Side-chain replacements in a nanobody against a DUF4254 domain-containing protein

The site on this Saccharopolyspora protein poses a mixed chemical problem. It is almost entirely helical, and its leucines and other nonpolar side chains lie among glutamates, arginines and hydroxyl groups. A binder has to cover the oily surface without stranding polar groups that would otherwise be hydrated.

Target sequence: MSWTDHYQRQAAIRTVLDDAHRDPASALTTVPTPFTDRAQLLRALHYKWSQVLTGHLEAAVADSASTEDGHVQAVTAAHQRAAATCPALRALLDHHRDDPALRECLQREQQLLALTAGLAEPDEPTPEITRVGSALQQLLRSGRPEPERPRTRPFGQLRKLIPSR

Starting nanobody (VHH) sequence: EVQLVESGGGLVQAGGFLRLSCELRGSTLLLFRIAWFRQAPGKEREFVAGMFLDPEYQEFVKGRFTISRDNAKSTVYLQMSSLKPEDTAIYFCARLKGFYPSKDVSDADYWGRGTQVTVSS

This is the structural model for those sequences.
């Protein structure tokens, strides 16, 4: 990719994120050049998120080295920091989470989260890894309604909500 | 510093096999998709196989090549069987940015130096 092509895509993404800051629901009504369709744009937005997330995850794993129980807390904190770094991007992707264009990308993100958090192992069936990661991702992405409990839910209760193998 | 160290290339007769290895240093294998690309003389570099959890293969290698990973050794393997003269190329290991399912060379942020595979007829 040429420097000019890269710059044009970055500028278009910045425009979309500025629009999403004001209204995530309407930010994708127009697909800016150089993107050709909504699906291509959504995958590019998720790609940008994936770069942010993996950067924070890599740093967090390096800092929390070797504690098995600490991996889930490290992943949770890293995800929160990544989301705080790019709130418009996170909100836009959350709004469009059911779009078929994102299905494969979200499944891979869910698998990454489950494995990095130590909630699944690579040799387990992929659908089960994905299911565990989906449960974790859902908890990380949204504030749960908490009619009776504190907003800061302990990780141990998350493990109780995820089916045992 | 992030490094990708390839090994296992060589000269083999058609129908033979080789196993390439790619060791990832200075980074966590679990966080990244690792892919093999190849470049024949006078051709552009092309995707061969990639893996995060599930393997992904280019059509011209399906059924003949198998990608796998060993997280404990921080290594990704490409088991090549039923080799053909047209498989002759320099094989490169790459770490892909993020976890987006891309086969594009521009989405690699680190490359190995490459290992030569030569298949004689």
């Amino acid at each position: 990719m040429s420097w000019t092509d890269h710059y044009q895509r970055q500028a278009a993404i910045r425009t979309v994120l500025d629009d999403a800051h004001r209204d995530p629901a309407s930010a994708l009504t127009t697909v800016p050049t150089p993107f050709t369709d909504r699906a291509q744009l959504l995958r590019a937005l998720h790609y940008k998120w994936s770069q942010v997330l993996t950067g924070h995850l890599e740093a967090a794993v390096a800092d929390s080295a070797s504690t098995e129980d600490g991996h889930v807390q490290a992943v949770t904190a890293a995800h929160q920091r990544a989301a705080a770094t790019c709130p418009a991007l996170r909100a836009l992707l959350d709004h469009h989470r059911d779009d078929p264009a994102l299905r494969e990308c979200l499944q891979r993100e869910q698998q990454l989260l489950a494995l990095t958090a130590g909630l699944a192992e690579p040799d387990e069936p992929t659908p089960e890894i994905t299911r565990v990661g989906s449960a974790l991702q859902q908890l990380l992405r949204s504030g749960r309604p908490e009619p009776e409990r504190p907003r800061t839910r302990p990780f141990g209760q998350l493990r109780k909500l995820i089916p045992s193998r | 510093e992030v490094q990708l160290v390839e090994s296992g290339g060589g000269l083999v007769q058609a129908g033979g096999f080789l196993r390439l290895s790619c060791e990832l240093r200075g980074s966590t294998l679990l966080l990244f998709r690792i892919a093999w690309f190849r470049q024949a003389p006078g051709k552009e570099r092309e995707f061969v196989a990639g893996m995060f959890l599930d393997p992904e293969y280019q059509e011209f290698v399906k059924g003949r090549f198998t990608i796998s990973r060993d997280n404990a050794k921080s290594t990704v393997y490409l088991q090549m069987s039923s080799l053909k003269p047209e498989d002759t190329a320099i094989y490169f290991c790459a770490r892909l940015k993020g976890f987006y399912p891309s086969k594009d060379v521009s989405d690699a942020d680190y490359w190995g130096r490459g290992t030569q595979v030569t298949v004689s007829s």

Residues are numbered sequentially along each chain, not by an antibody scheme, and every replacement is in one of the nanobody's three binding loops, CDR1 to CDR3. Each round modifies the best design so far and is compared with it. All structures and binding outcomes here are computed predictions, with no affinity measurements behind them.

Round 1. D107R, in CDR3, underperforms the starting design in silico. The aspartate hydrogen-bonds to target Y47 and lies against it, whereas the arginine variant cannot be placed with confidence. A long cation is plausibly a poor substitute for a short hydrogen-bond acceptor here. D107 stays.

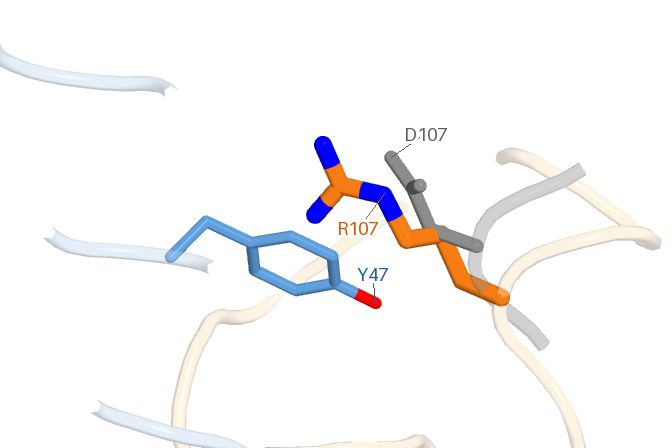
D107R beside target Y47, with the old side chain gray, the new one orange and target residues blue. Each close-up shows one of several predicted models, with close polar atoms joined by dashes; the text follows the consensus of the predictions, so the two can differ.

Round 2. L30F/Y100F leaves predicted affinity about level. In CDR1, F30 keeps the leucine's contact with target L115 but not with P122. In CDR3, F100 still meets target R43 and C105 but leaves Y47. Nearby, binder F99 gains a backbone hydrogen bond to target R108, while binder L31 loses target L57. These small changes may offset one another, and neither replacement is kept.

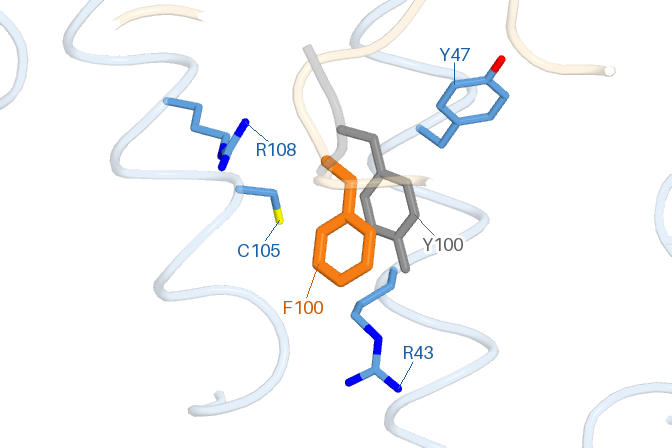
Y100F with target R43, Y47, C105 and R108.

Round 3. With F99S, in CDR3, predicted affinity falls sharply. The phenylalanine reaches target H46, S50, L53 and T54 on one side and R108, E109 and L112 on the other. The serine variant has no reliable modelled position. The likely reason is that a small polar group cannot fill the space where the ring bridges these helical segments. The replacement is dropped.

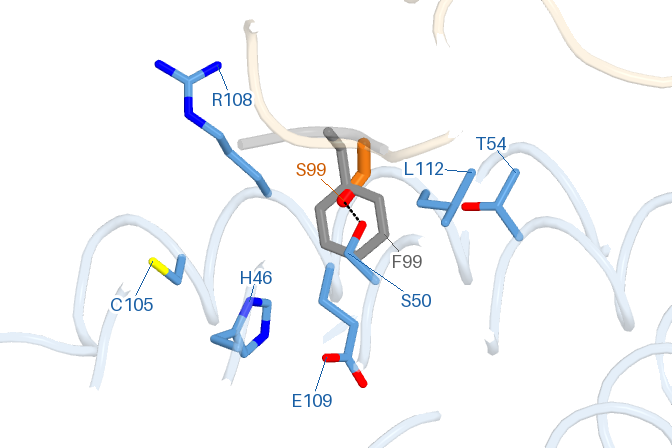
F99S with target H46, S50, T54, C105, R108, E109 and L112.

Round 4. Y100S makes no appreciable difference in silico. The CDR3 tyrosine rests on target R43, Y47 and C105, while the serine only grazes R108. In this design the ring at 100 thus appears dispensable, unlike its neighbor at 99: an extensive contact need not be an important one. The starting design remains the best so far.

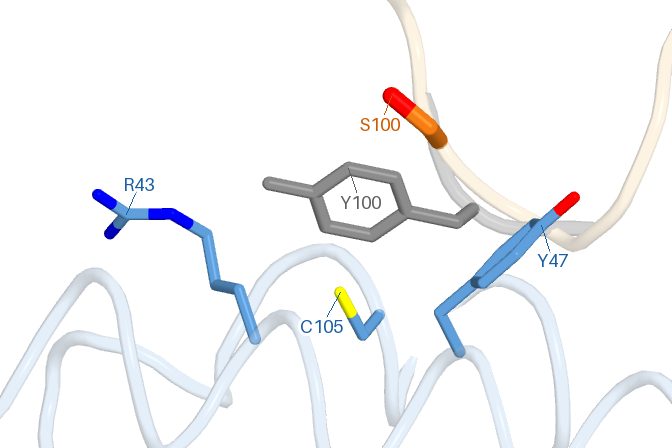
Y100S with target R43, Y47 and C105.

Round 5. Predicted affinity holds steady with F52S/K97R. In CDR2, the phenylalanine covers target L112 and L115, whereas the serine merely brushes R108. In CDR3, the lysine skims target Y47 and Q51, and the arginine settles against Q51. Either the lost nonpolar contact matters little or the arginine compensates for it. Neither replacement is retained.

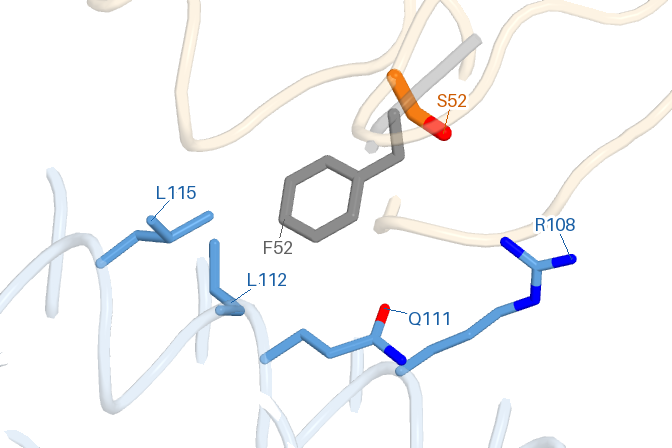
F52S with target R108, Q111, L112 and L115.

Round 6. F99Y outperforms the starting design in silico. The CDR3 ring still lies against target S50, R108, E109 and L112, although it no longer steadily touches H46, L53 or T54. Tyrosine preserves aromatic bulk and adds a hydroxyl that may suit the partly polar surroundings, but no new hydrogen bond appears, so the contacts do not establish the cause. This becomes the best design so far.

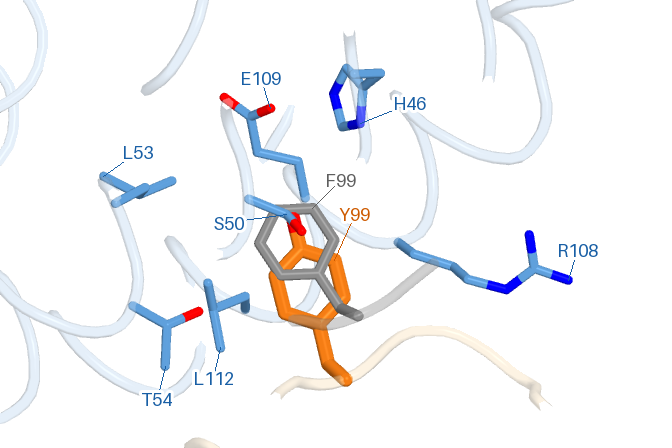
F99Y with target H46, S50, L53, T54, R108, E109 and L112.

Round 7. Predicted affinity rises greatly with D54N/L96G. In CDR2, the aspartate's hydrogen bond to target T126 gives way to a glancing asparagine contact. Position 96, in CDR3, has no persistent target contact before or after. Binder L31 trades target L112 for T116, and binder F52 takes over from binder L53 against target L115. These contacts do not explain so large a gain. Removing a charge or giving CDR3 more backbone freedom could help, but the effects cannot be separated. Both replacements are carried forward.

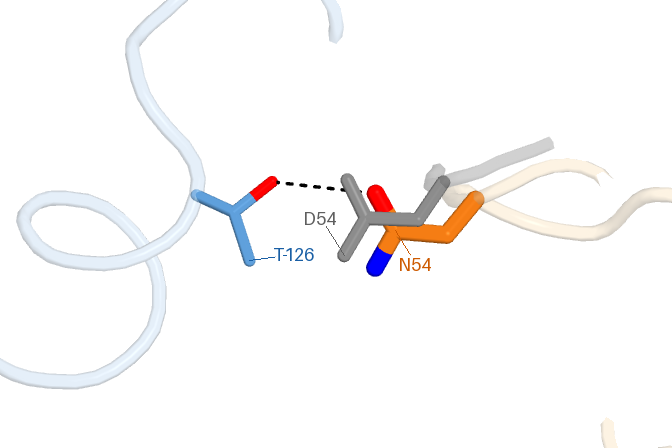
D54N beside target T126.

Round 8. E56D performs about the same in silico as the best design so far. Although this CDR2 glutamate forms a salt bridge with target R108 in the starting design, it has no lasting contact by this stage, and neither does the aspartate. Shortening a disengaged side chain while preserving its charge understandably changes little. E56 stays.

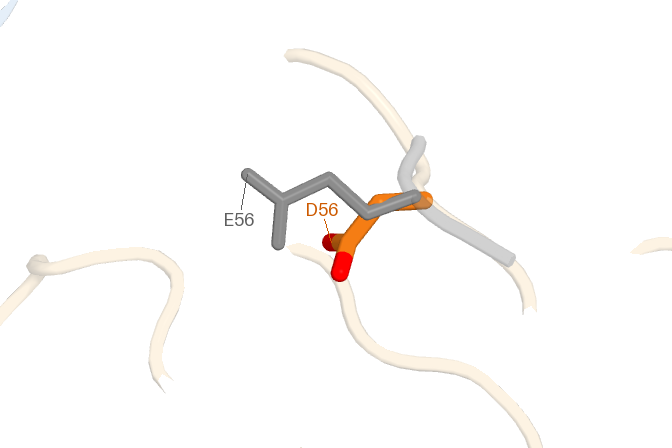
E56D, with no target residue near enough to be drawn.

Round 9. T28I/K103I raises predicted affinity. In CDR1, the threonine makes no steady contact, but the isoleucine lies against target E58, V61 and A62 and forms a backbone hydrogen bond to E58. Its branched hydrocarbon is a natural match for valine and alanine. Position 103, in CDR3, stays clear of the target as either residue. The new contacts point toward I28, though it is not tested alone, and both replacements join the best design so far.

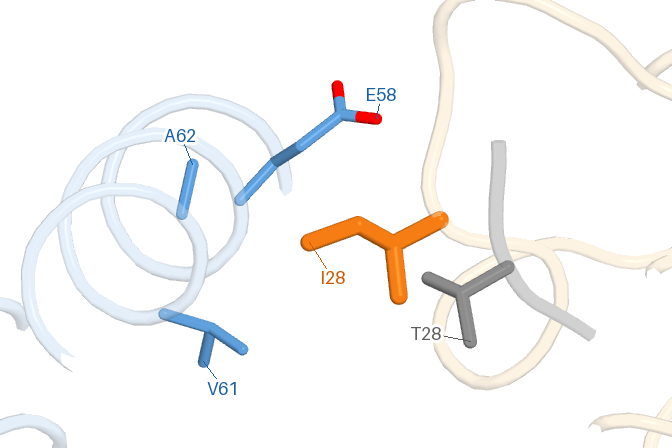
T28I with target E58, V61 and A62.

Round 10. L31Y/F52V underperforms by a wide margin in silico. In CDR1, the leucine sits against target L57, E58 and T116; the tyrosine leaves L57 and adds V61 and L112. In CDR2, the valine loses the phenylalanine's hold on target L112 and L115. Binder I28 also slips off target A62, and a renewed salt bridge from binder E56 to target R108 does not rescue the design. Because F52S is tolerated alongside K97R, suspicion falls on the bulkier Y31, but this is not isolated. Both are discarded.

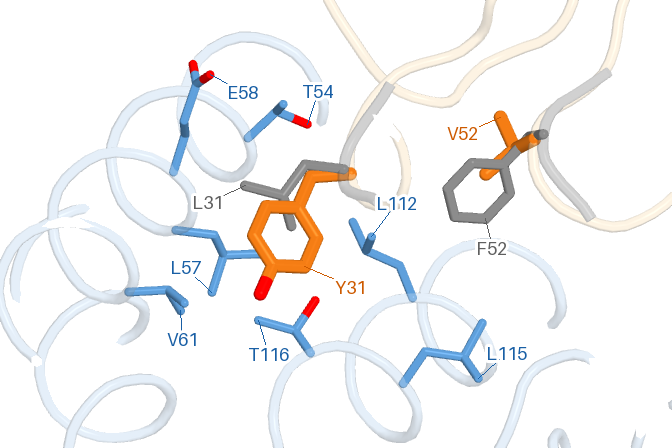
L31Y/F52V with target T54, L57, E58, V61, L112, L115 and T116.

Round 11. Predicted affinity falls steeply with S27Y. The CDR1 serine hydrogen-bonds to target E58, while the tyrosine finds no stable partner. Binder I28 loses its backbone bond to E58 and its contact with target A62, and binder L31 leaves target L57. A hydroxyl at the end of a ring apparently cannot stand in for one close to the backbone, and gains in the other loops fail to compensate. S27 is kept.

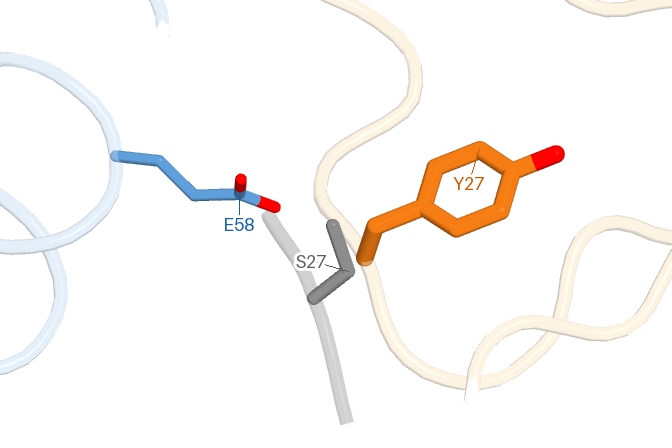
S27Y beside target E58.

Round 12. I28R/P101W substantially underperforms in silico. In CDR1, the arginine retains only target V61, giving up A62 and the backbone bond to E58, and it forms no salt bridge with that glutamate. In CDR3, the proline rests on target R108, which the tryptophan hardly reaches. Binder L31 and F52 also lose target L57 and L115, respectively. Poorer nonpolar fit at 28 or loss of the proline's backbone restraint could be responsible. Neither replacement is adopted.

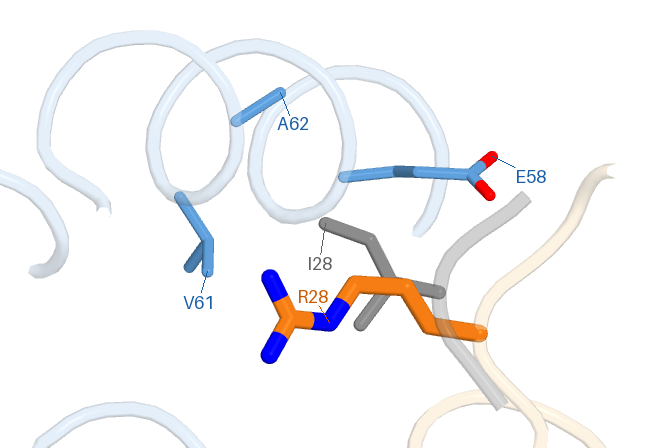
I28R with target E58, V61 and A62.

Round 13. L31Y/F32L, both in CDR1, brings a large fall in predicted affinity. The nanobody shifts on the target. Y31 keeps none of the leucine's contacts with target L57, E58 and T116, and L32 meets target L115 in place of the phenylalanine's T54 and E58. Binder L29 moves onto target L57 and E58, while the hydrogen bonds from binder S27 and I28 to E58 disappear. The original side-chain shapes seem to hold the loop in register, so both stay.

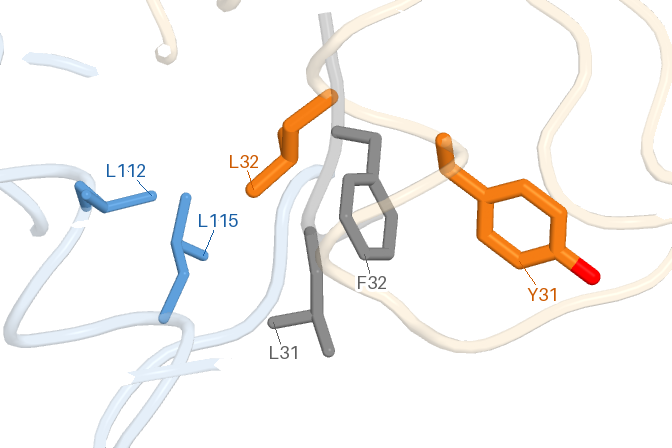
L31Y/F32L with target L112 and L115, the old binder overlaid on the new pose.

Round 14. In silico, G26V/D107R underperforms severely. G26, in CDR1, has no steady target contact, while D107, in CDR3, still hydrogen-bonds to target Y47. The variant yields no trustworthy arrangement of the complex. D107R is already unfavorable alone in round 1; valine may additionally restrict a backbone shape that glycine allows, but its share is unknown. The pair is rejected.

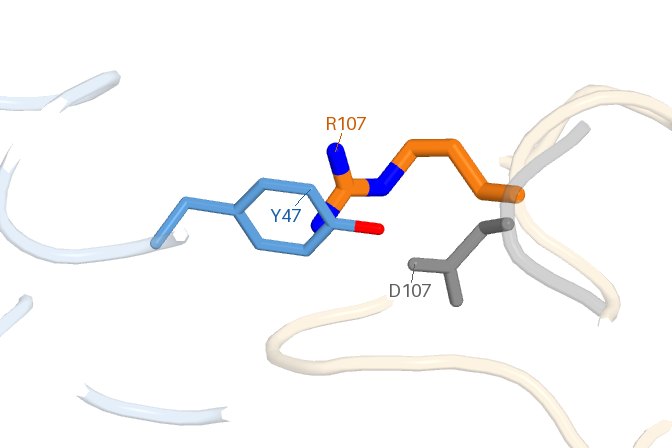
D107R beside target Y47, the variant overlaid on the earlier design's pose.

Round 15. Predicted affinity falls markedly with S27N, in CDR1. Like the serine, the asparagine hydrogen-bonds to target E58. However, binder I28 loses both its backbone bond and its packing with that glutamate, and the salt bridge to it from binder R95 breaks. Together with S27Y, this suggests that a larger side chain at 27 disturbs the whole arrangement around E58, even when its own bond survives. The serine stays.

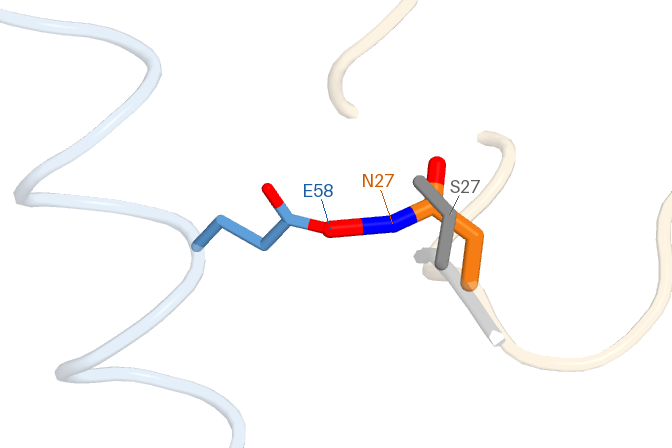
S27N beside target E58.

Round 16. N54T/Y100D underperforms the best design so far in silico. In CDR2, the threonine loses the asparagine's faint touch on target T126. In CDR3, Y100 by now packs against target H46, Y47, S50 and C105 and hydrogen-bonds to H46 and the Y47 backbone. The aspartate keeps the H46 bond and contact with Y47 and S50, and adds a salt bridge to target R108, but loses C105 and the backbone bond. Binder I28, F52 and L53 also shed nonpolar contacts. Since serine is tolerated at 100 earlier, ring loss alone is a doubtful explanation; the new charge or T54 may contribute. Neither is kept.

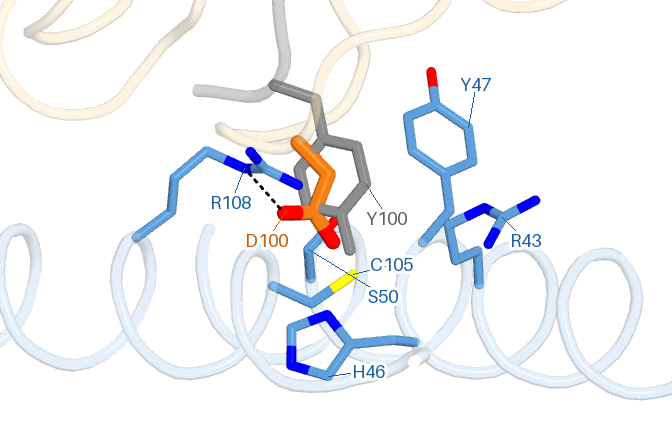
Y100D with target R43, H46, Y47, S50, C105 and R108.

Round 17. F32N lowers predicted affinity drastically. The CDR1 phenylalanine lies across target T54 and E58, whereas the asparagine scarcely meets E58. The nanobody moves, binder I28 loses its backbone bond to E58 and its contact with target A62, and binder F52 leaves target L115. As the F32L-containing variant also shifts, the ring probably helps seat the loop. F32 is retained.

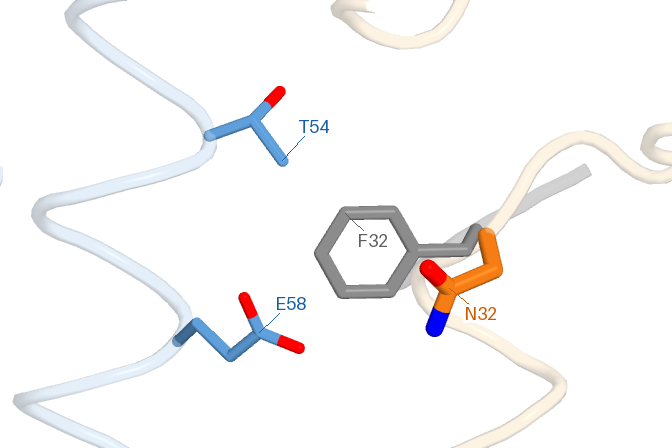
F32N with target T54 and E58.

The overall best design is that of round 9, carrying T28I/D54N/L96G/F99Y/K103I. It far outperforms the starting design in silico, and its interface is predicted with confidence.

Final sequence: EVQLVESGGGLVQAGGFLRLSCELRGSILLLFRIAWFRQAPGKEREFVAGMFLNPEYQEFVKGRFTISRDNAKSTVYLQMSSLKPEDTAIYFCARGKGYYPSIDVSDADYWGRGTQVTVSS

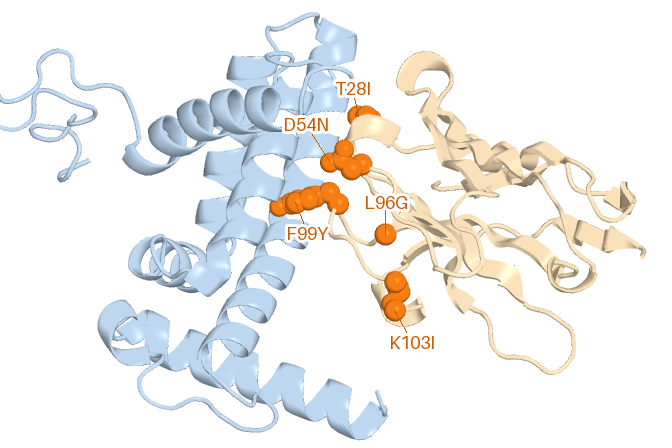
The final complex, with the target pale blue, the binder pale orange and side chains that differ from the start as orange spheres.

The predictions favor a binder that surrounds target E58 with a small hydroxyl at 27, a backbone hydrogen bond from 28 and a salt bridge from R95. They favor nonpolar support around these bonds: isoleucine at 28 against target V61 and A62, leucine at 31 against L57 and T116, and phenylalanine at 32 over T54. In CDR3, they favor an aromatic ring at 99, preferably tyrosine, between target S50 and L112, and a short acid at 107 facing Y47. N54 and G96 are favored as a pair, for unresolved reasons. Binder positions 30, 52, 56, 97 and 100 accept some variation in the designs tested.

The changes to avoid, on these predictions, are enlarging 27, replacing the ring at 32 or 99 with a small polar group, and putting arginine at 107. L31Y, I28R, P101W and Y100D also warrant caution, although each appears only in combination. A salt bridge to target R108 recurs in variants with lower predicted affinity and does not appear to repay disturbing the fit around E58.